The binder covered a patch of an HNH domain-containing protein where a loop lies beside a helical surface rich in aromatic residues and lysines. The binder was a 125-residue nanobody, numbered here sequentially along its chain, as is the target. Every structure and outcome below reflects a computational prediction of the interface, and none was measured in an experiment.

Target sequence: MHKQTKATSISKSVKCAVYERDGYRCIICESSQGQPNAHYIARSQGGLGIEENIVTLCPSCHREYDQSDKRATYKEFIRNYLMKKYPAWDENKLIYRKWRF

Starting nanobody: EVQLVESGGGVVQPGRSLRLSCAASGFTILFDGMHWVRQAPGKGLEWIGNIRIVDITNYNPSLKSLVTISRDDSTNTLYLQMNSLRAEDTAIYYCARTGADQVGPTGNLDAIDYWGKGTLVTVSS

Co-folded model of the target and the binder:
């Protein structure tokens, strides 16, 4: 549990990198109120806090992504966006791998 | 292999309305920023507006009351509706694209990576 919480948390350096990558704006609507804190693969599903899994969304677009019938459209947009930013992007590498101890 | 082809231009009387179309091929317009831009005779380029995912639109404030941008994702076609046309609306109208991975201030023409050939609209009696 503690290790997964750390792995899915977003560090200051990752937030800074993501924010700069995204032009300091929401990638959906281009609002300057975007925050670099949205997981493509949700934290509850083990989505890592790495820049390949994080995007900048404003509060309203973040809510639409989390809670609306437009979620699938938003998810596909975010996927396409990340694939263009990272040539070796692999969705299967964005999830915390639990080690057996 | 990206192509943008405008249509619907022509001669129209002042006060009338006109709808322009832009057929896109080689990509889906759903994810990209799609723009309308015009150039009047002897003038520079003027950004009209754009449309993004989920029909989020932005307009040049000086034109906002006269224009509406829409799209049909099933036909991959962008539209510009213009109302109450005036002689000063005479221009070549371009459809243009900003890639989905390009995020920036609205109205930034430097981010456009593909332009259509344009369609001429002449507003005259």
């Amino acid at each position: 549990m503690h290790k997964q919480t750390k792995a899915t948390s977003i560090s200051k350096s990752v937030k800074c990198a993501v924010y700069e990558r995204d032009g300091y704006r929401c990638i959906i609507c281009e609002s300057s109120q975007g925050q670099p804190n949205a997981h493509y693969i949700a934290r509850s599903q083990g989505g890592l806090g790495i820049e390949e899994n994080i995007v900048t969304l404003c509060p309203s677009c973040h809510r639409e992504y989390d809670q609306s019938d437009k979620r699938a459209t938003y998810k596909e947009f975010i996927r396409n966006y990340l694939m263009k930013k990272y040539p070796a992007w692999d969705e299967n590498k964005l999830i915390y791998r639990k080690w057996r101890f | 292999e990206v192509q943008l082809v405008e249509s619907g231009g022509g001669v129209v009387q002042p006060g009338r309305s006109l709808r322009l179309s832009c057929a896109a091929s080689g990509f889906t317009i759903l994810f990209d920023g799609m723009h309308w831009v015009r150039q009047a005779p002897g003038k520079g380029l003027e950004w009209i507006g754009n449309i993004r995912i989920v029909d989020i639109t932005n307009y040049n404030p000086s034109l906002k009351s006269l224009v509406t941008i829409s799209r049909d994702d099933s036909t991959n076609t962008l539209y510009l509706q213009m109302n109450s046309l005036r002689a000063e609306d005479t221009a070549i109208y371009y459809c243009a694209r900003t890639g989905a991975d390009q995020v920036g201030p609205t109205g930034n023409l430097d981010a456009i990576d593909y332009w259509g050939k344009g369609t001429l609209v002449t507003v005259s009696s």

In the starting model, CDR1 lay against the target's helical residues Glu76, Phe77 and Lys84. CDR2 spanned from the target loop at Ile27 to Glu30 across to Lys70, Tyr74 and Phe77, while CDR3 reached Arg25, Ile27, Phe77, Lys84 and Lys85. This design was the initial running best.

The first variant was D101P, in CDR3, where Asp101 rested against the target's Lys84 and made a backbone hydrogen bond to Lys85. Predicted binding was reduced. No reliable pose emerged, but proline may have restricted the backbone shape needed for that bond.

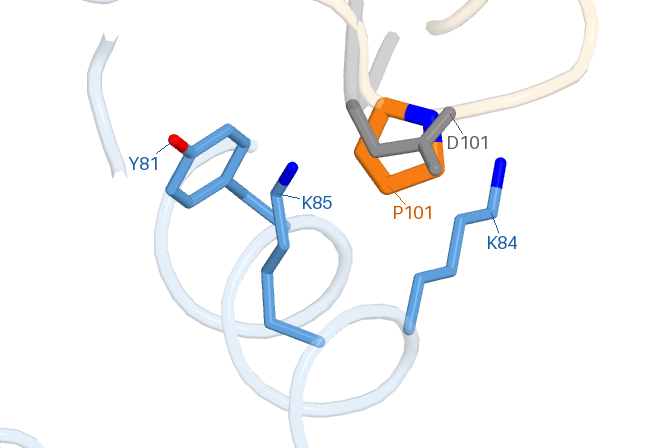
D101P near target Tyr81, Lys84 and Lys85, with the old side chain gray, the new one orange and target residues blue. The close-ups each come from a single predicted structure, whose polar contacts are dashed; the text counts only contacts that most of the models share.

V103P replaced a CDR3 valine that touched the target's Ile27. The substitution was predicted to destabilize the complex. The binder could not be placed with confidence, leaving lost packing and a strained loop as possible causes.

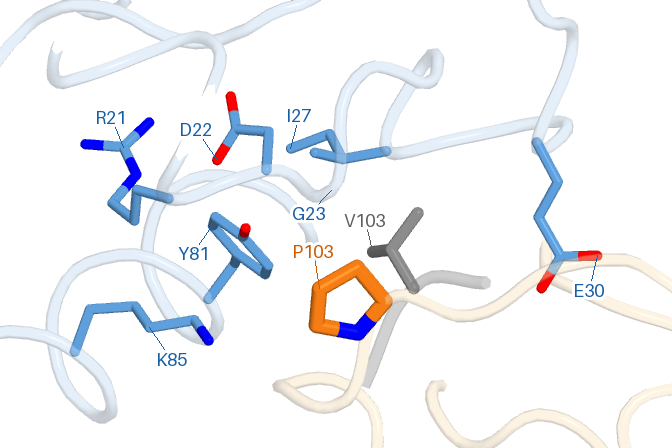
V103P among target residues including Asp22, Gly23, Ile27 and Tyr81.

In CDR2, R52Y exchanged an arginine that hydrogen-bonded to the backbone of target Ile27 and Ile28 and lay against Glu30 in a salt bridge. Predicted binding fell sharply, and the pose was uncertain. Tyrosine is neutral and probably could not reproduce arginine's spread of hydrogen bond donors.

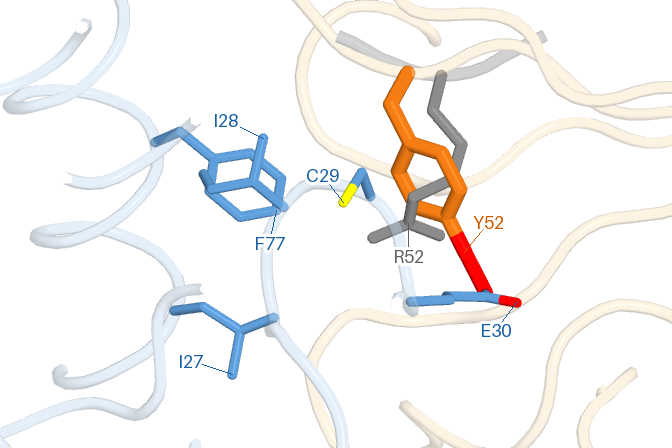
R52Y beside the target loop from Ile27 to Glu30, with Phe77.

F31Q altered the CDR1 phenylalanine that leaned on the target's Glu76 and Phe77. This reduced predicted binding and left no dependable pose. A flexible, polar amide was likely a poor substitute for a ring against that helical surface.

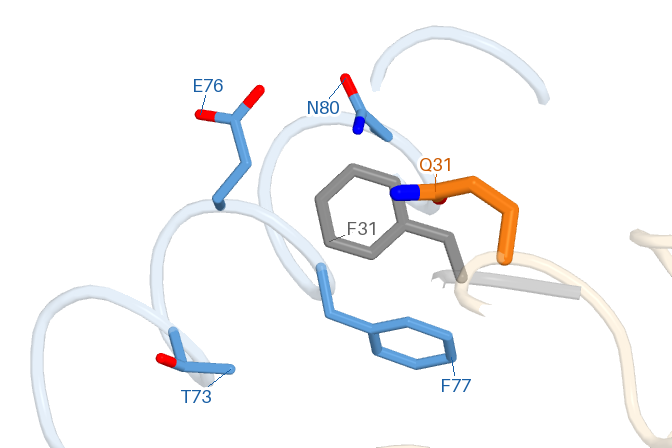
F31Q facing target Thr73, Glu76, Phe77 and Asn80.

P105A removed the CDR3 proline that sat against the target's Arg25. Predicted binding was essentially unchanged, so the start remained the running best. The Ala105 backbone and neighboring Thr106 hydrogen-bonded to target Glu30. Binder Ile56 and Val103 picked up target Ile28 and Tyr81, respectively, while Val54 lost Lys70. The gains and losses may have offset each other.

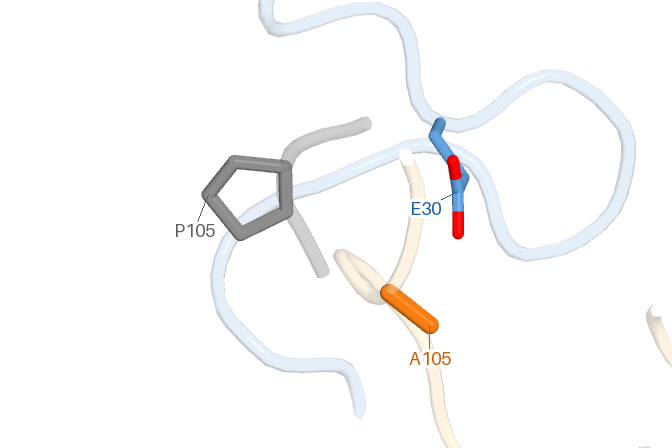
P105A near target Glu30, with the old binder laid onto the new pose.

V54F + A100I changed two loops at once. Val54 in CDR2 had touched the target's Lys70 and Tyr74, and Ala100 in CDR3 its Phe77. Predicted binding improved, and the variant became the running best. Phe54 added target Ile28 and Thr73, and Ile100 added Asn80 and Tyr81, although binder Pro105 loosened from Arg25. The larger nonpolar side chains probably covered the helix more fully, but neither could be credited alone.

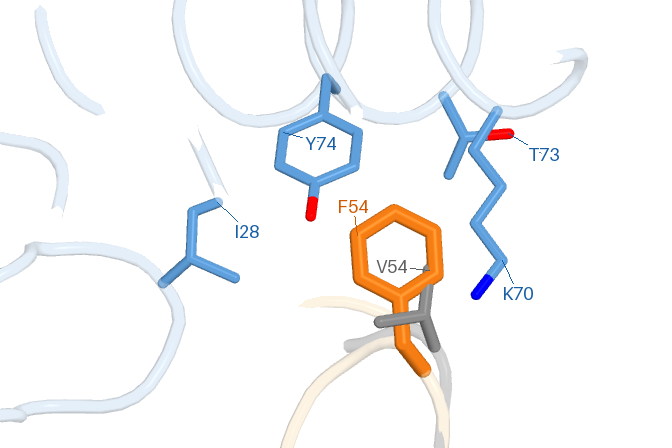
V54F among target Ile28, Lys70, Thr73 and Tyr74.

I53A shortened a CDR2 isoleucine that now contacted the target's Thr73 and Phe77. The complex was predicted to be less stable. There was no trustworthy pose to inspect, though a methyl group plausibly left a gap beside Phe77.

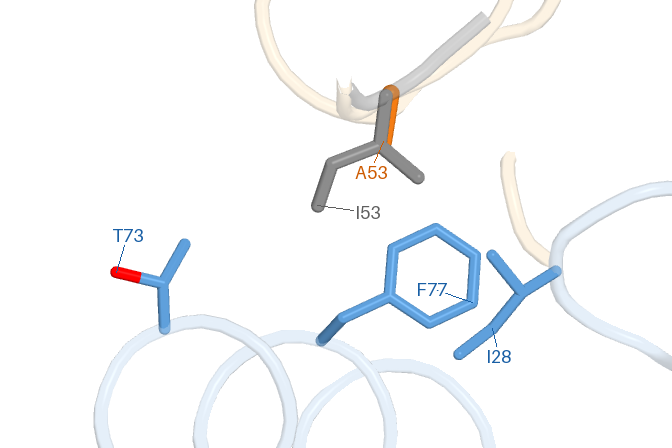
I53A beside target Ile28, Thr73 and Phe77.

G104N put a side chain on a CDR3 glycine that only grazed the target's Arg25 and Glu30. Predicted binding stayed about level, and the substitution was not kept. Asn104 hydrogen-bonded to the backbone of target Gly23 and lay against Arg25. Elsewhere, binder Asp32 gained a salt bridge to Lys84, Val103 a contact with Asp22, and Thr106 a hydrogen bond to Glu30. However, Ile100 lost its packing on the target helix, which may have cancelled the benefit.

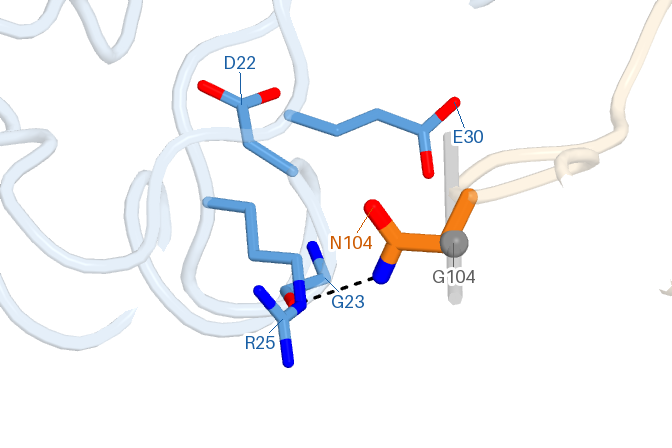
G104N with target Asp22, Gly23, Arg25 and Glu30.

R52W replaced the arginine that still held the target's Glu30 and the backbone of Ile27 and Ile28. It was predicted to destabilize the complex severely, and no convincing pose was found. Aromatic bulk apparently could not stand in for charge and well-placed hydrogen bonds.

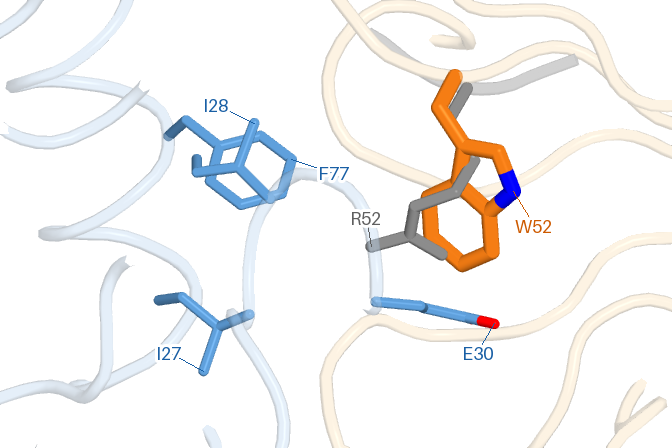
R52W next to target Ile27, Ile28, Glu30 and Phe77.

P105S changed a proline that by now only brushed the target's Arg25. The variant showed improved predicted binding and became the running best. Ser105 and its neighbor Thr106 each hydrogen-bonded to target Glu30 through both backbone and side chain. Since alanine had made little difference, the hydroxyl was a likely contributor, although alanine was tried on an earlier design.

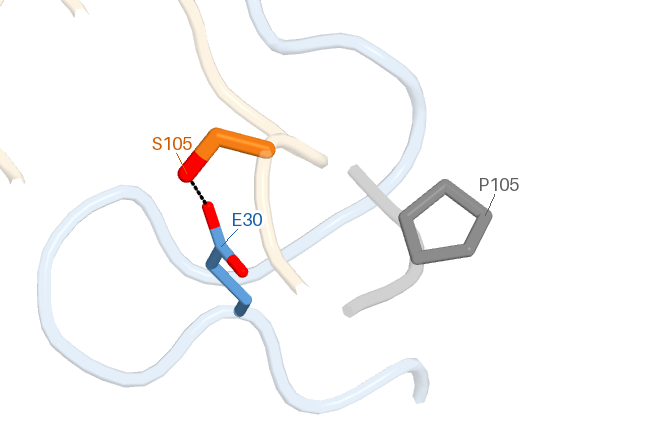
P105S near target Glu30, with the old binder laid onto the new pose.

F54M + I100A altered the phenylalanine lying on target Ile28, Lys70, Thr73 and Tyr74, and the isoleucine lying on Phe77, Asn80 and Tyr81. Predicted binding was greatly reduced. Met54 kept the helical contacts but lost Ile28, which binder Ile56 now touched, and Ala100 only skimmed the helix. Thinner nonpolar packing was the likely cause, with each substitution's share unknown.

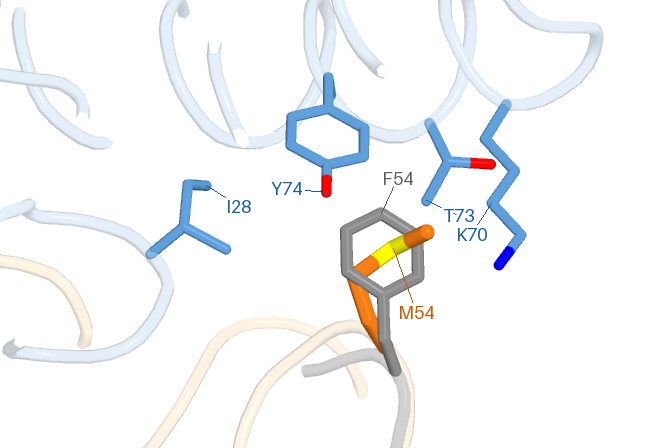
F54M among target Ile28, Lys70, Thr73 and Tyr74.

G33S + I100P paired a change at a CDR1 glycine, which had no persistent target contact, with replacement of the isoleucine on target Phe77, Asn80 and Tyr81. Predicted binding was about the same, and the running best stood. Ser33 made no lasting contact either, while Pro100 touched target Lys84. The contacts did not explain why losing the isoleucine was tolerated.

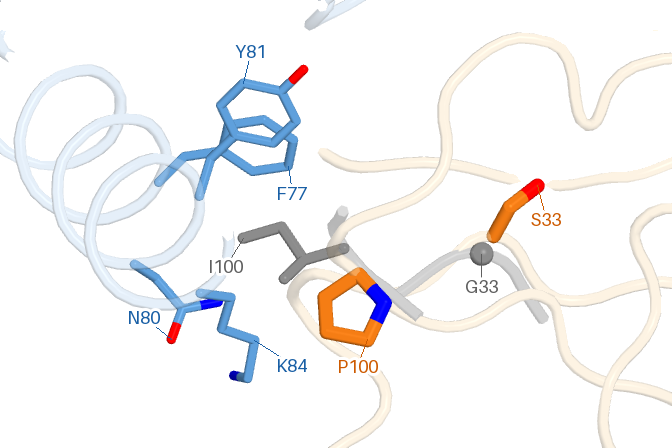
G33S + I100P with target Phe77, Asn80, Tyr81 and Lys84.

I100W changed that isoleucine alone, at its seat on the target's Phe77, Asn80 and Tyr81. A large drop in predicted binding followed. The pose was unresolved, but the rigid indole may have been too big for the space against the helix.

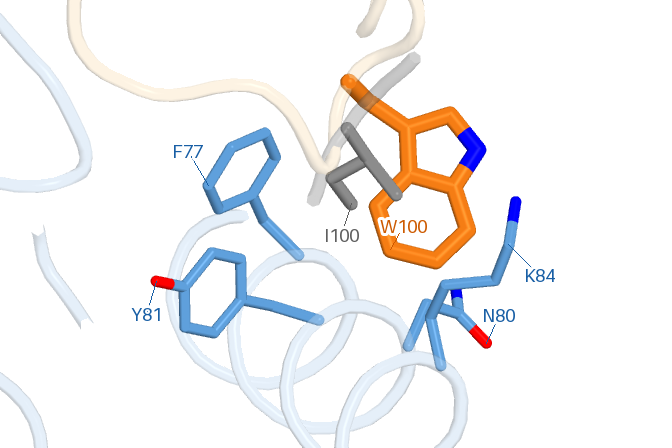
I100W facing target Phe77, Asn80, Tyr81 and Lys84.

G104N came up again, now beside Ser105 and with the glycine making a backbone hydrogen bond to the target's Glu30. It was predicted to stabilize the complex and was carried forward. Asn104 made only glancing contact with target Arg25 and Glu30, so the contacts did not account for the gain. The contrast with its earlier result suggested that its effect depended on the neighboring residue.

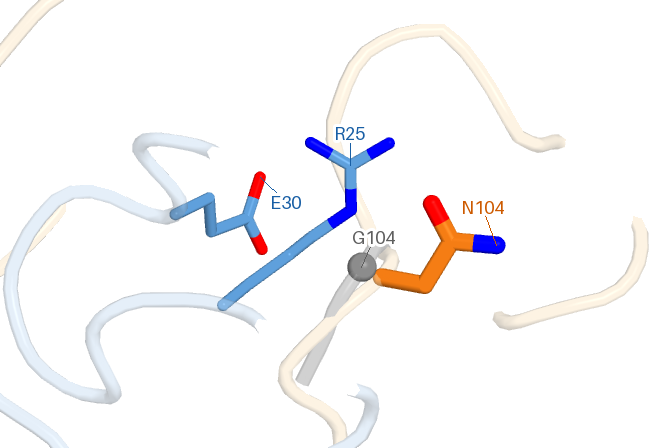
G104N beside target Arg25 and Glu30.

D101G removed an aspartate that lay against the target's Lys84 and Lys85, with a salt bridge to the former and a backbone hydrogen bond to the latter. Predicted binding was improved, giving a new running best. Gly101 kept only the backbone bond. Taken with the proline result, this suggested that backbone freedom mattered more here than a salt bridge, which often contributes little when exposed to water.

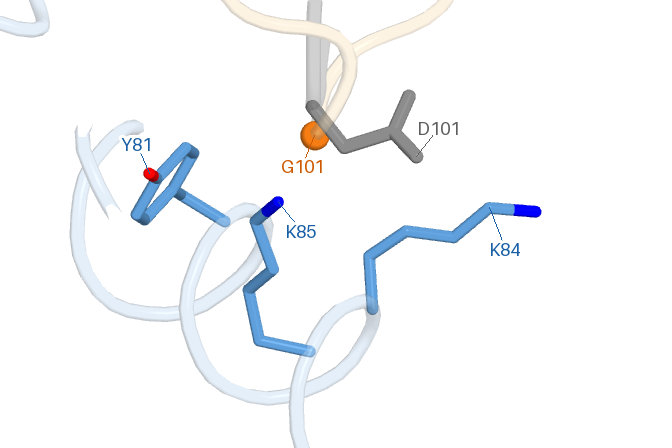
D101G near target Tyr81, Lys84 and Lys85.

R52N put a short amide in place of the arginine bonded to the target's Ile27, Ile28 and Glu30. The complex was predicted to be strongly destabilized. Asn52 retained only the hydrogen bond to the Ile28 backbone, and the pose shifted. Binder Phe54, Gln102 and Val103 gained contacts with target Phe77, Lys84 and Ile27, respectively, but Phe31 came off the helix. Asparagine seemingly lacked the reach and charge to anchor the binder.

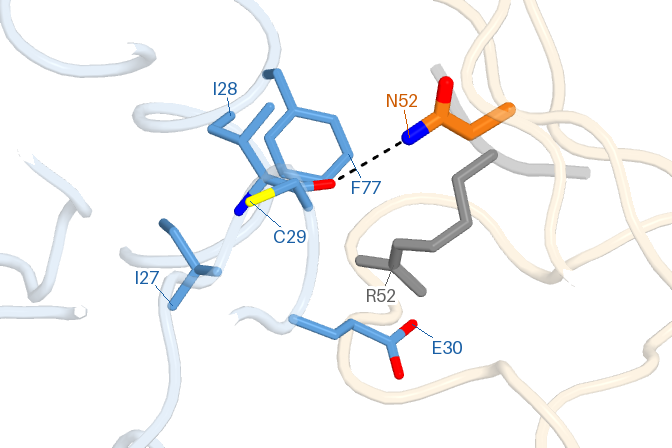
R52N beside the target loop from Ile27 to Glu30, with Phe77.

F31V exchanged the CDR1 ring that covered the target's Glu76, Phe77 and Asn80. Predicted binding was much reduced. Val31 scarcely reached Phe77 and Asn80. Together with the glutamine result, this implied that the site called for a side chain both large and nonpolar.

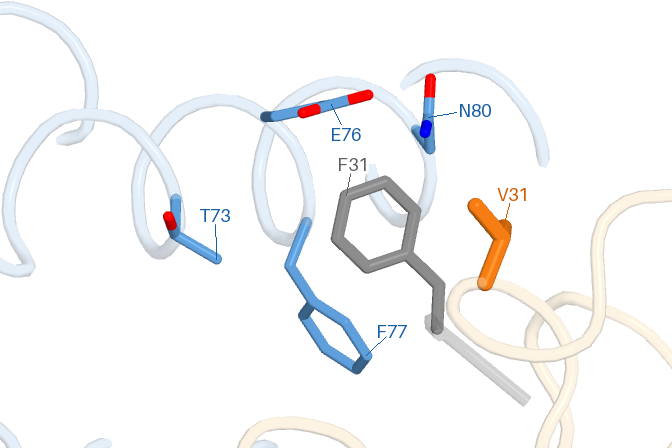
F31V facing target Thr73, Glu76, Phe77 and Asn80.

The best design overall carried V54F + A100I + D101G + G104N + P105S. Its predicted binding was greatly improved over the start, and its interface was modelled with confidence. In that model, Asn104 hydrogen-bonded to the backbone of target Gly23 and, through its own backbone, to Glu30.

Final nanobody: EVQLVESGGGVVQPGRSLRLSCAASGFTILFDGMHWVRQAPGKGLEWIGNIRIFDITNYNPSLKSLVTISRDDSTNTLYLQMNSLRAEDTAIYYCARTGIGQVNSTGNLDAIDYWGKGTLVTVSS

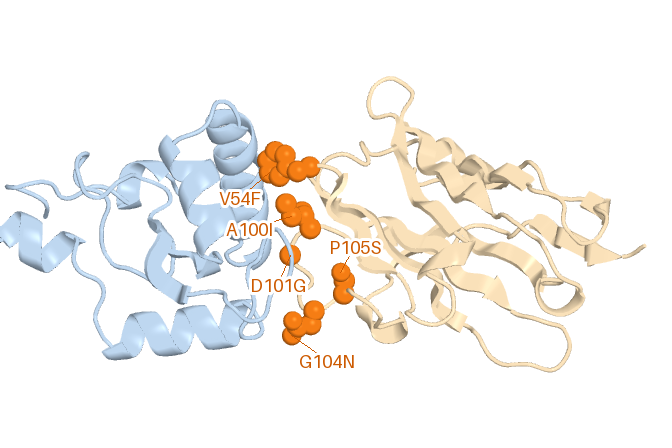
The whole final complex, with the target pale blue, the binder pale orange and side chains that differ from the start as orange spheres.

Against the target's loop, the predictions favored precise polar contacts. Binder position 52 needed arginine, pairing with Glu30 and bonding to the backbone of Ile27 and Ile28, while tyrosine, tryptophan and asparagine all fared far worse. Small hydroxyl side chains at binder positions 105 and 106 also engaged Glu30, and asparagine at 104 helped once Ser105 was present.

Against the helical surface, the predictions favored well-fitted nonpolar side chains: the binder's Phe31 and Ile53 around target Phe77, and Phe54 together with Ile100, although proline at 100 was tolerated alongside Ser33. Binder position 101 did best as glycine, holding target Lys85 through its backbone. The changes to avoid were replacing Arg52, shrinking position 31 or 53, trimming 54 and 100 together, placing tryptophan at 100, and putting proline at 101 or 103.